Designing a minibinder against a phage integrase

This site poses a chemical problem: its greasy side chains lie among charged ones, and a binder must cover the former without stranding the latter away from water or a partner. The target is a phage integrase family protein from Lachnospiraceae, possibly a single domain of it, and the binder is a 63-residue minibinder with two helices.

Target sequence: MNKRTKALDEETYKWILSVMREGFTYHGVDYRANERIATVLILEYNLGLRVGDILNLTVDSFVKDCSRYRLDIYEQKMGKYRNFNVPDEVYQFIRDYAYEHNISPKSKLFLITERAVLKHLKVVCEFLKLTGIGSHSFRKVLINS

Starting binder: MTEFSHQLDYEIYAAGAQLLERLARQTGDPELRRVYRRLGRRFRRRARRYLRLARRARRRRRQ

Predicted structure:
């Protein structure tokens, strides 16, 4: 299948997140701030995981290995276990999020469906007059990398 | 909050403010223009706050 989801540049990513975090009014409808969906997309952008796998993460998914943090996960779509290093700043961001929201280390960070993420993203993009953007746009998937 | 989190928030709201002003200039709908500009002013205030917080977190981390 060769239909390309438009890859996000860094500026467009930030535009979408700003509106998601703050909320907005469009055609007389108030769309509340949605920190949870914005955070899911931040993690997709920084970790390169699919939304479905982001939605299965817990704090315990991240383990300290020597001087760095690693993420060991089972990717549902691919049916494979993967591990990779996580930048300290991303790990700290996740820990701060869990602490602020009183999420235990064994609990899923985000109790929301992929469908809900996509619905909200669509409305935000309509408000900002952006086209060609889906959840996969947030993954920094480079053909040469 | 960490330097990464506050710096990210600054960048997010600064970028959003710029887009909203551009959209306000482009639209022919006066009500939508007012919505974009009102939200843009709020985003600029947020960006300034997060920039200060990011700078404070950076100094604490190095000290």

All structures and binding outcomes here are computed, not measured. Each step edits the incumbent, the best design so far. Edited positions always belong to the binder.

1. Problem: Phe43, in the second helix, rests against target Ser18, Val19 and Glu22. What is your call on Phe43Asn: keep, cut or indifferent? Solution: Keep; predicted binding improves, and this becomes the incumbent. Asn43 hydrogen-bonds to target Glu22, so a small amide probably suits this partly polar spot better than a ring. Elsewhere, binder Gln18 gains a hydrogen bond to target Glu11, while binder Tyr13 leaves target Glu22.

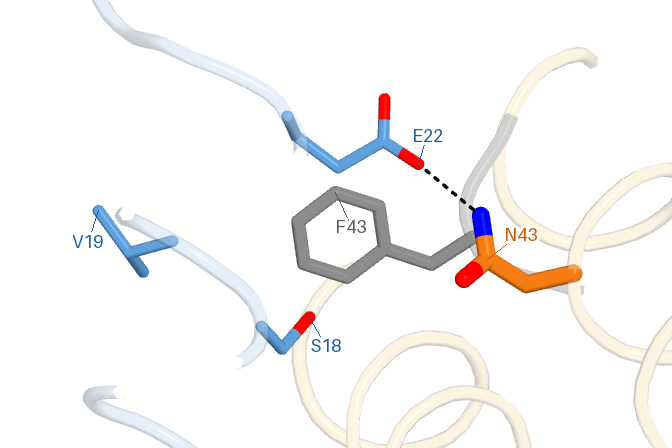
Phe43Asn beside target Ser18, Val19 and Glu22, with the old side chain gray, the new one orange and target residues blue. The close-ups each come from a single predicted structure, whose polar contacts are dashed; the text counts only contacts that most of the models share.

2. Problem: In the first helix, Ser5 grazes target Phe93, Ile12 lies against target Leu17, Ser18 and Arg21, and Arg22 against target Trp15. Which binds more tightly, the incumbent or a variant with Ser5Pro, Ile12Phe and Arg22Asn? Solution: The incumbent is predicted to, by far. The variant finds no reliable placement. Proline may disturb the helix and phenylalanine may crowd the interface, but the edits cannot be judged separately.

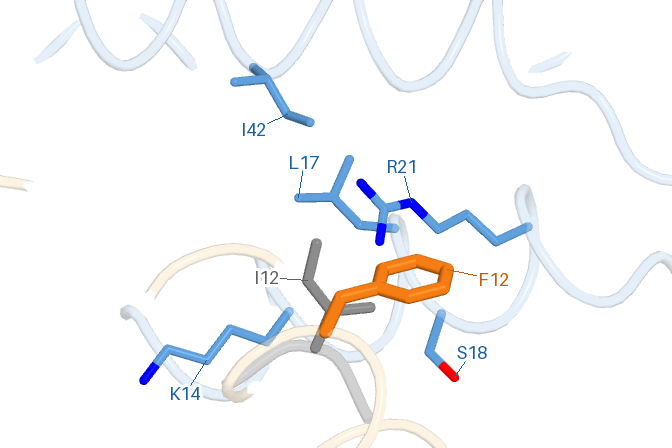
Ile12Phe, overlaid on the incumbent's pose, near target Leu17, Ser18 and Arg21.

3. Problem: Binder Glu11, in the first helix, forms a salt bridge with target Lys14. Does the Glu11Gln variant bind more tightly than the incumbent? Solution: No; predicted binding is far weaker. Glutamine still leans on the lysine but loses the salt bridge. Since the shape hardly changes, the negative charge is probably what matters.

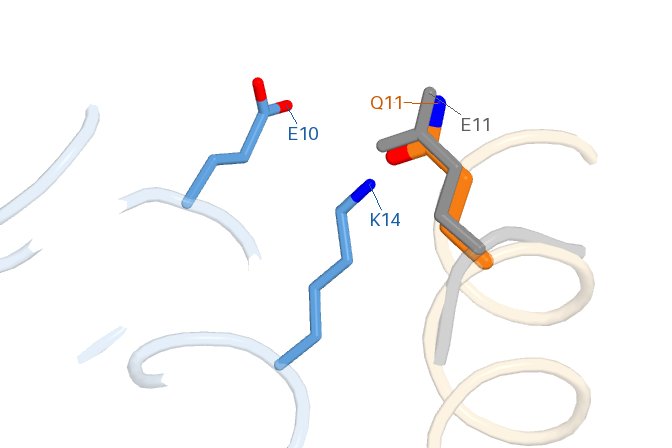
Glu11Gln with target Glu10 and Lys14.

4. Problem: Along the first helix, Tyr13 brushes target Arg21, Gly16 brushes target Ser18, and Gln18 hydrogen-bonds to target Glu11. Could Tyr13Thr, Gly16Ser and Gln18Asp boost affinity? Solution: No, they are expected to reduce it sharply. Ser16 gains a hydrogen bond to target Glu22, but Thr13 has no lasting contact and Asp18 only skims target Trp15. Replacing a hydrogen-bond donor with an acid near target Glu11 may contribute.

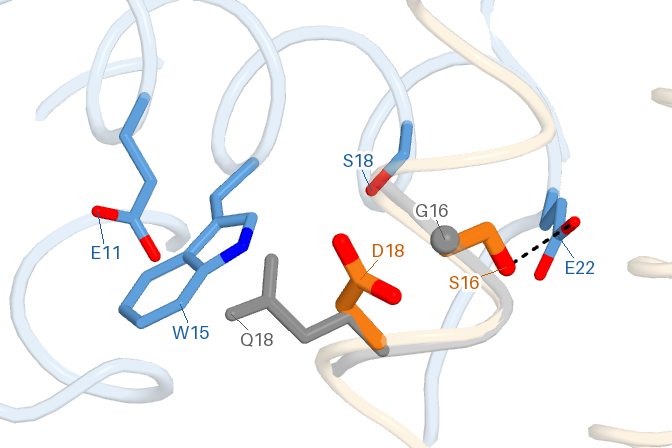
Gly16Ser and Gln18Asp among target Glu11, Trp15, Ser18 and Glu22.

5. Problem: Leu23, late in the first helix, lightly touches target Phe127. Keep, cut or indifferent on Leu23Arg? Solution: Cut; predicted binding worsens greatly, and the complex has no dependable arrangement. A charged group may be unwelcome beside hydrophobic target Phe127 and Leu128.

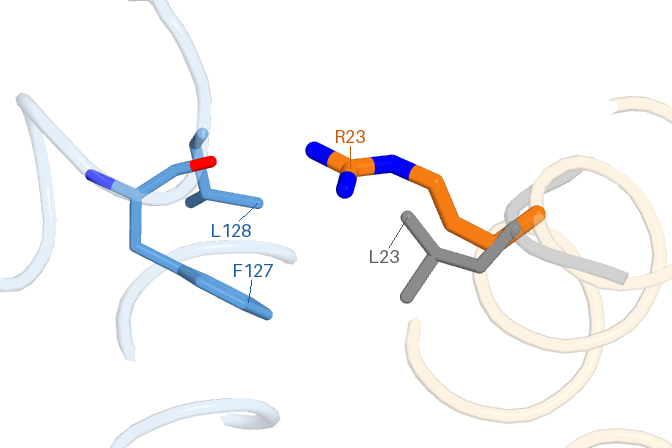
Leu23Arg, overlaid on the incumbent's pose, near target Phe127 and Leu128.

6. Problem: Early in the first helix, Glu3 sits near the like-charged target Glu89, and Phe4 nestles among target Asn46, Glu89, Val90 and Phe93. Farther along, Gly16 grazes target Ser18. Which binds more tightly, the incumbent or a variant with Glu3Asp, Phe4Tyr and Gly16Ala? Solution: The incumbent is heavily favored in the prediction. Each edit looks conservative, yet the variant cannot be placed with confidence, leaving no contacts to explain why.

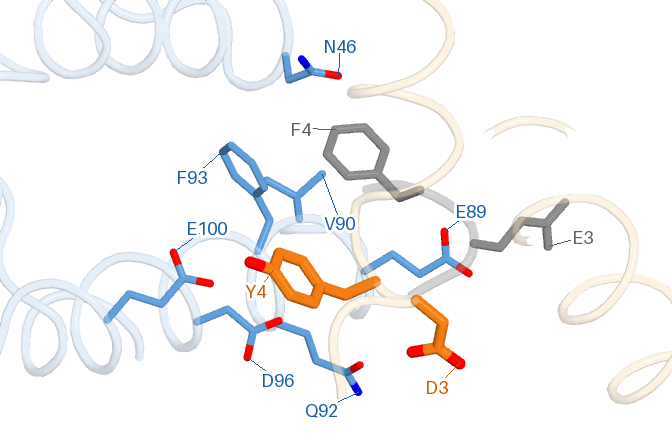
Phe4Tyr and Glu3Asp, overlaid on the incumbent's pose, near target Asn46, Glu89, Val90 and Phe93.

7. Problem: Phe4 occupies that same pocket, Ile12 meets target Leu17, Ser18 and Arg21, and Arg61, in the second helix, pairs with target Glu89. Do Phe4Tyr, Ile12Glu and Arg61Tyr tighten binding? Solution: No; computed binding is far weaker, with no trustworthy pose. Burying a hydroxyl, putting a charge against target Leu17 and removing a salt bridge are all plausible costs.

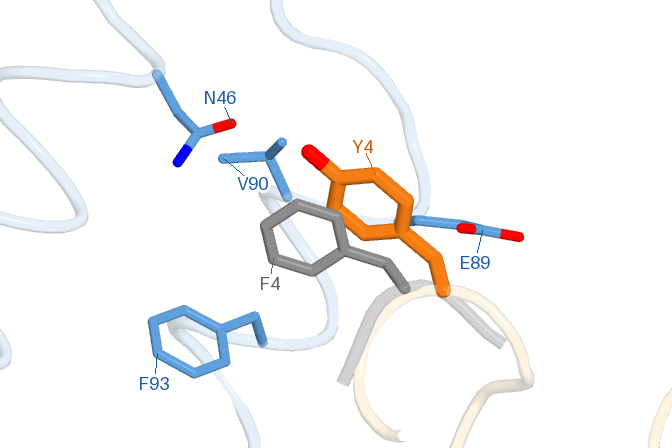
Phe4Tyr, overlaid on the incumbent's pose, with target Asn46, Glu89, Val90 and Phe93.

8. Problem: Binder Glu3 lies close to another acid, target Glu89. Could Glu3Asp alone boost affinity? Solution: No, it is predicted to reduce it greatly. Asp3 has no persistent contact, and binder Leu8 leaves target Phe93. The contacts hardly explain so large a loss, though aspartate is a poorer helix former. This edit could account for step 6 by itself.

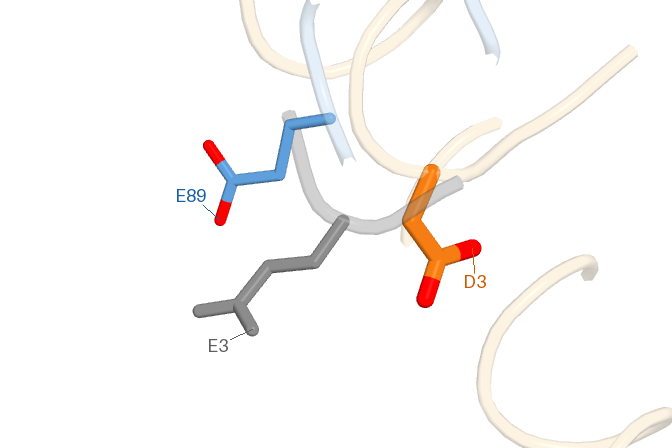
Glu3Asp beside target Glu89.

9. Problem: Phe4 sits among target Asn46, Glu89, Val90 and Phe93, with a backbone hydrogen bond to that glutamate. What is your call on Phe4Trp? Solution: Keep; modelled binding improves, and Trp4 joins Asn43 in the incumbent. Tryptophan keeps the same neighbors, though the backbone hydrogen bond goes. Its larger ring system probably fills the pocket more completely.

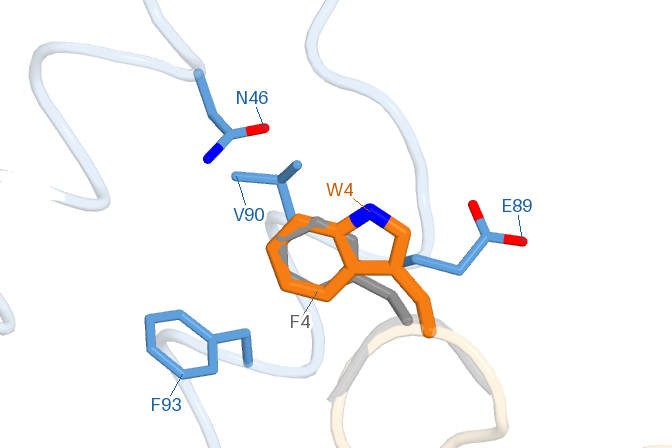
Phe4Trp among target Asn46, Glu89, Val90 and Phe93.

10. Problem: Ala15, midway along the first helix, rests on target Lys14. Which binds more tightly, the Ala15Lys variant or the incumbent? Solution: The incumbent does, as predicted. Lys15 gains a salt bridge with target Glu11 and a backbone hydrogen bond to target Trp15, but binder Gln18 loses its bond to that glutamate. A positive charge against target Lys14 may also offset the gains.

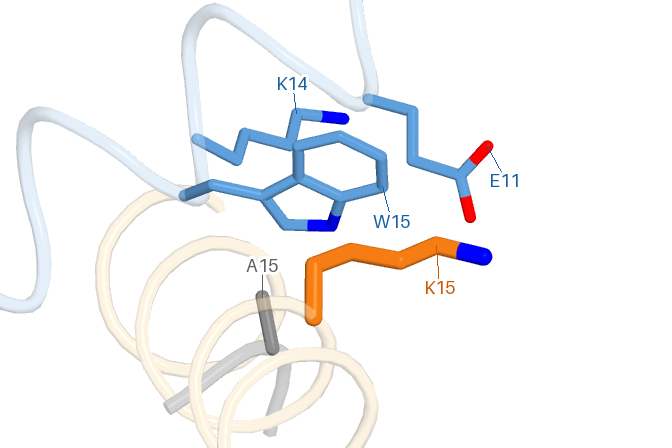
Ala15Lys with target Glu11, Lys14 and Trp15.

11. Problem: In the first helix, Leu8 contacts target Ile42, Glu11 pairs with target Lys14, and Gln18 bonds to target Glu11. Do Leu8Ala, Glu11Arg and Gln18Thr tighten binding? Solution: No; predicted binding is much weaker. The binder shifts, Ala8 and Thr18 lose steady contact, and Arg11 only grazes the lysine. The charge reversal is a likely contributor, given step 3, but is not isolated here.

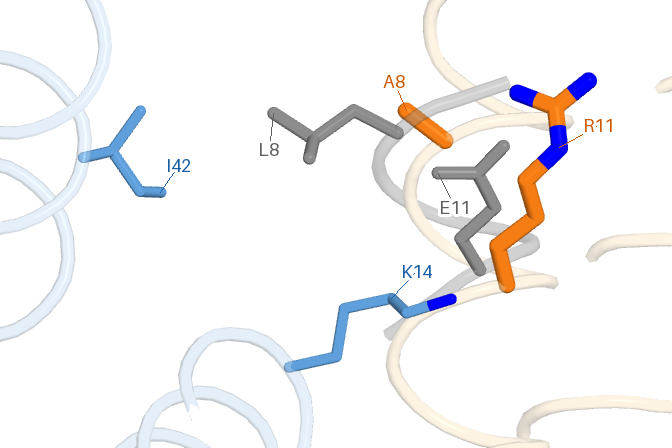
Glu11Arg and Leu8Ala with target Lys14 and Ile42.

12. Problem: Leu23 now packs against target Phe127. Could Leu23Val boost affinity? Solution: No, a steep drop is expected. Val23 leaves that ring and scarcely reaches target Leu128. Together with step 5, this suggests that the position needs leucine's reach as well as its nonpolar character.

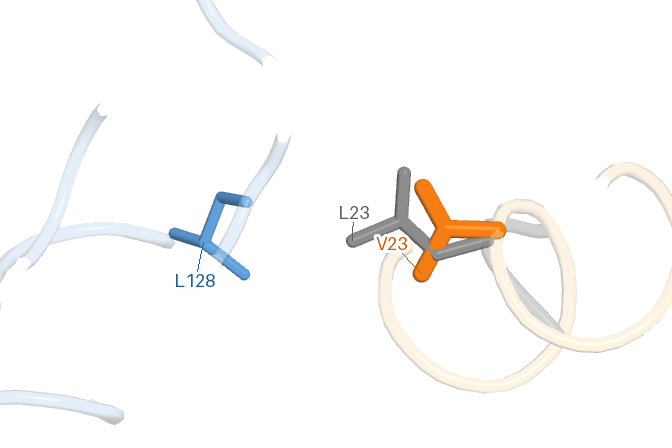
Leu23Val near target Leu128, with the earlier binder overlaid on the variant's pose.

13. Problem: Leu8 lies against target Ile42. Keep, cut or indifferent on Leu8Ile? Solution: Cut; computed binding worsens greatly. Ile8 keeps the contact, so the cause is unclear. Branching next to the backbone may nudge the helix, since binder Gln18 and Leu23 both lose their partners.

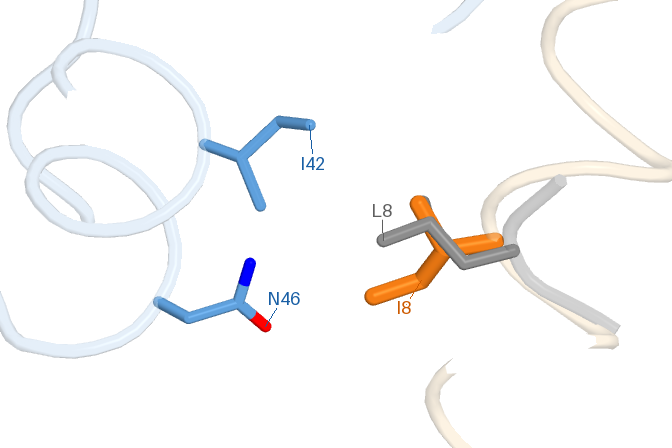
Leu8Ile with target Ile42 and Asn46.

14. Problem: Tyr36, in the second helix, just brushes target Phe127. Which binds more tightly, the Tyr36Arg variant or the incumbent? Solution: The prediction favors the incumbent. Arg36 makes no stable contact, so an aromatic side chain probably suits this hydrophobic edge better than a flexible, charged one.

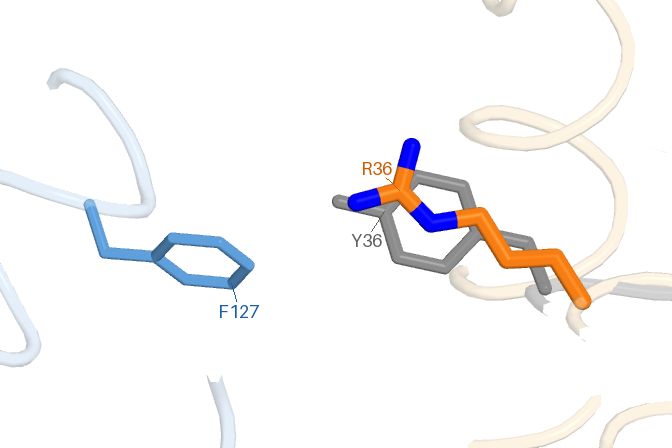
Tyr36Arg near target Phe127.

15. Problem: Thr2, in the opening loop, touches target Gln92, Tyr13 skims target Arg21, and Leu23 contacts target Phe127. Do Thr2Arg, Tyr13Phe and Leu23Arg tighten binding? Solution: No; modelled binding is far weaker. Yet Arg2 forms salt bridges with target Asp96 and Glu100, Phe13 lies against target Ser18 and Arg21, and Arg23 bonds to the backbone of target Leu128. Leu23Arg, damaging alone in step 5, may outweigh these gains.

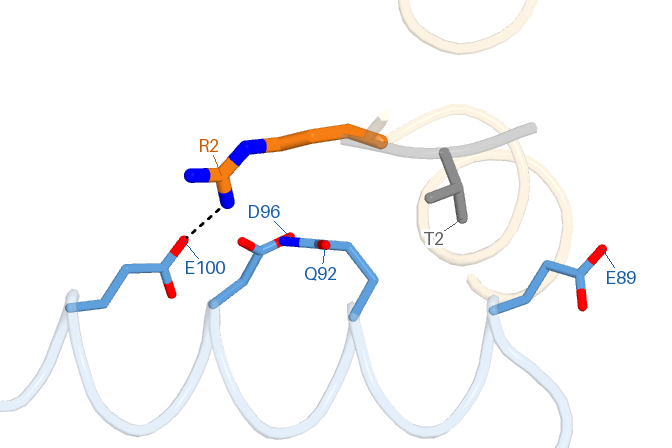
Thr2Arg with target Glu89, Gln92, Asp96 and Glu100.

16. Problem: Leu19, in the first helix, lies against target Trp15 and Leu128. Could Leu19Ala boost affinity? Solution: No, predicted binding stays about level, and the incumbent stands. Alanine still touches the tryptophan but loses target Leu128, which suggests that leucine's bulk adds little here.

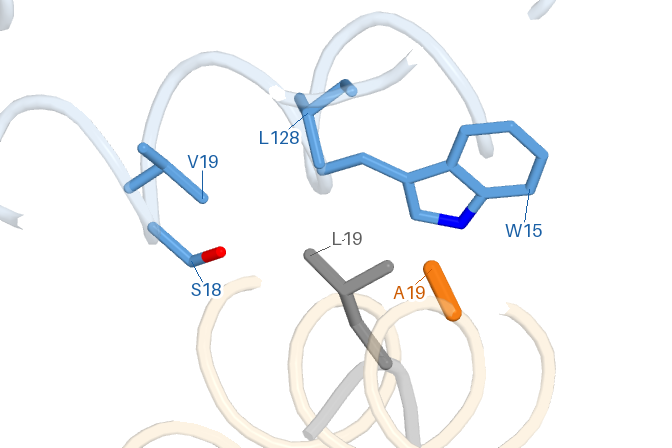
Leu19Ala with target Trp15, Ser18, Val19 and Leu128.

17. Problem: Ala15 rests on target Lys14, Leu19 on target Trp15 and Leu128, and neighboring Leu20 has no steady partner. What is your call on Ala15Ile, Leu19Arg and Leu20Met? Solution: Keep; predicted binding improves, and all three enter the incumbent. The binder shifts, and Ile15 packs against target Glu11 and Lys14. Arg19 stays on target Trp15 while forming a salt bridge with target Glu11 and a hydrogen bond to target Thr12. Met20 covers target Trp15 and Leu128, perhaps taking over Leu19's hydrophobic role, though the credit belongs to the set.

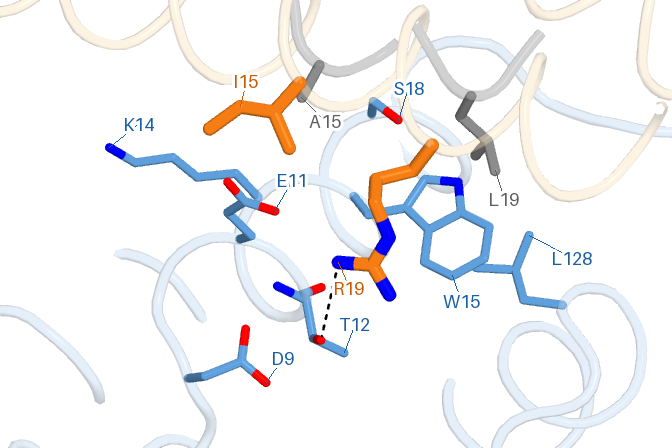
Leu19Arg and Ala15Ile among target Glu11, Thr12, Lys14, Trp15 and Leu128.

The best design carries Phe4Trp, Ala15Ile, Leu19Arg, Leu20Met and Phe43Asn. It is predicted to bind far better than the starting binder, with a confidently modelled interface.

Final binder: MTEWSHQLDYEIYAIGAQRMERLARQTGDPELRRVYRRLGRRNRRRARRYLRLARRARRRRRQ

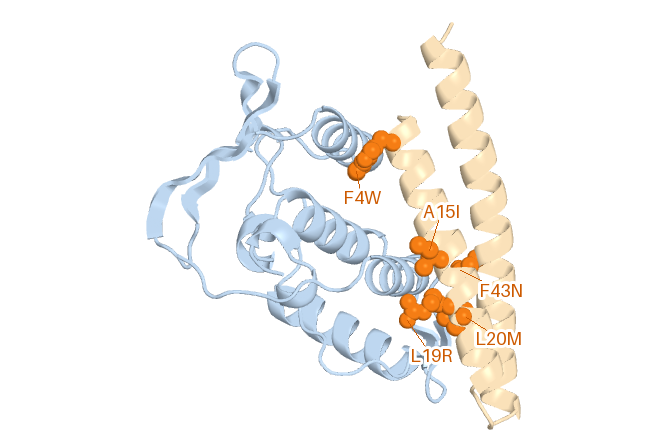
The whole final complex, with the target pale blue, the binder pale orange and side chains that differ from the start as orange spheres.

What does this target want? The predictions favor a large aromatic, tryptophan, at binder position 4, among target Asn46, Glu89, Val90 and Phe93, with leucine at binder position 8 against target Ile42. Centrally, they favor a negative charge at binder position 11 for target Lys14, flanked by nonpolar Ile12. Binder position 43 does better with a small polar side chain, and Asn43 ends up hydrogen-bonded to target Ser18. Binder Ile15, Arg19 and Met20 are favored as a group around target Glu11 and Trp15, while binder Leu23 and Tyr36 suit the hydrophobic patch at target Phe127 and Leu128.

The predictions argue against removing the charge at binder position 11, adding a positive one at 15, 23 or 36, shortening Glu3, or replacing Leu8 or Leu23 with side chains that branch next to the backbone. A new salt bridge alone does not guarantee better predicted binding.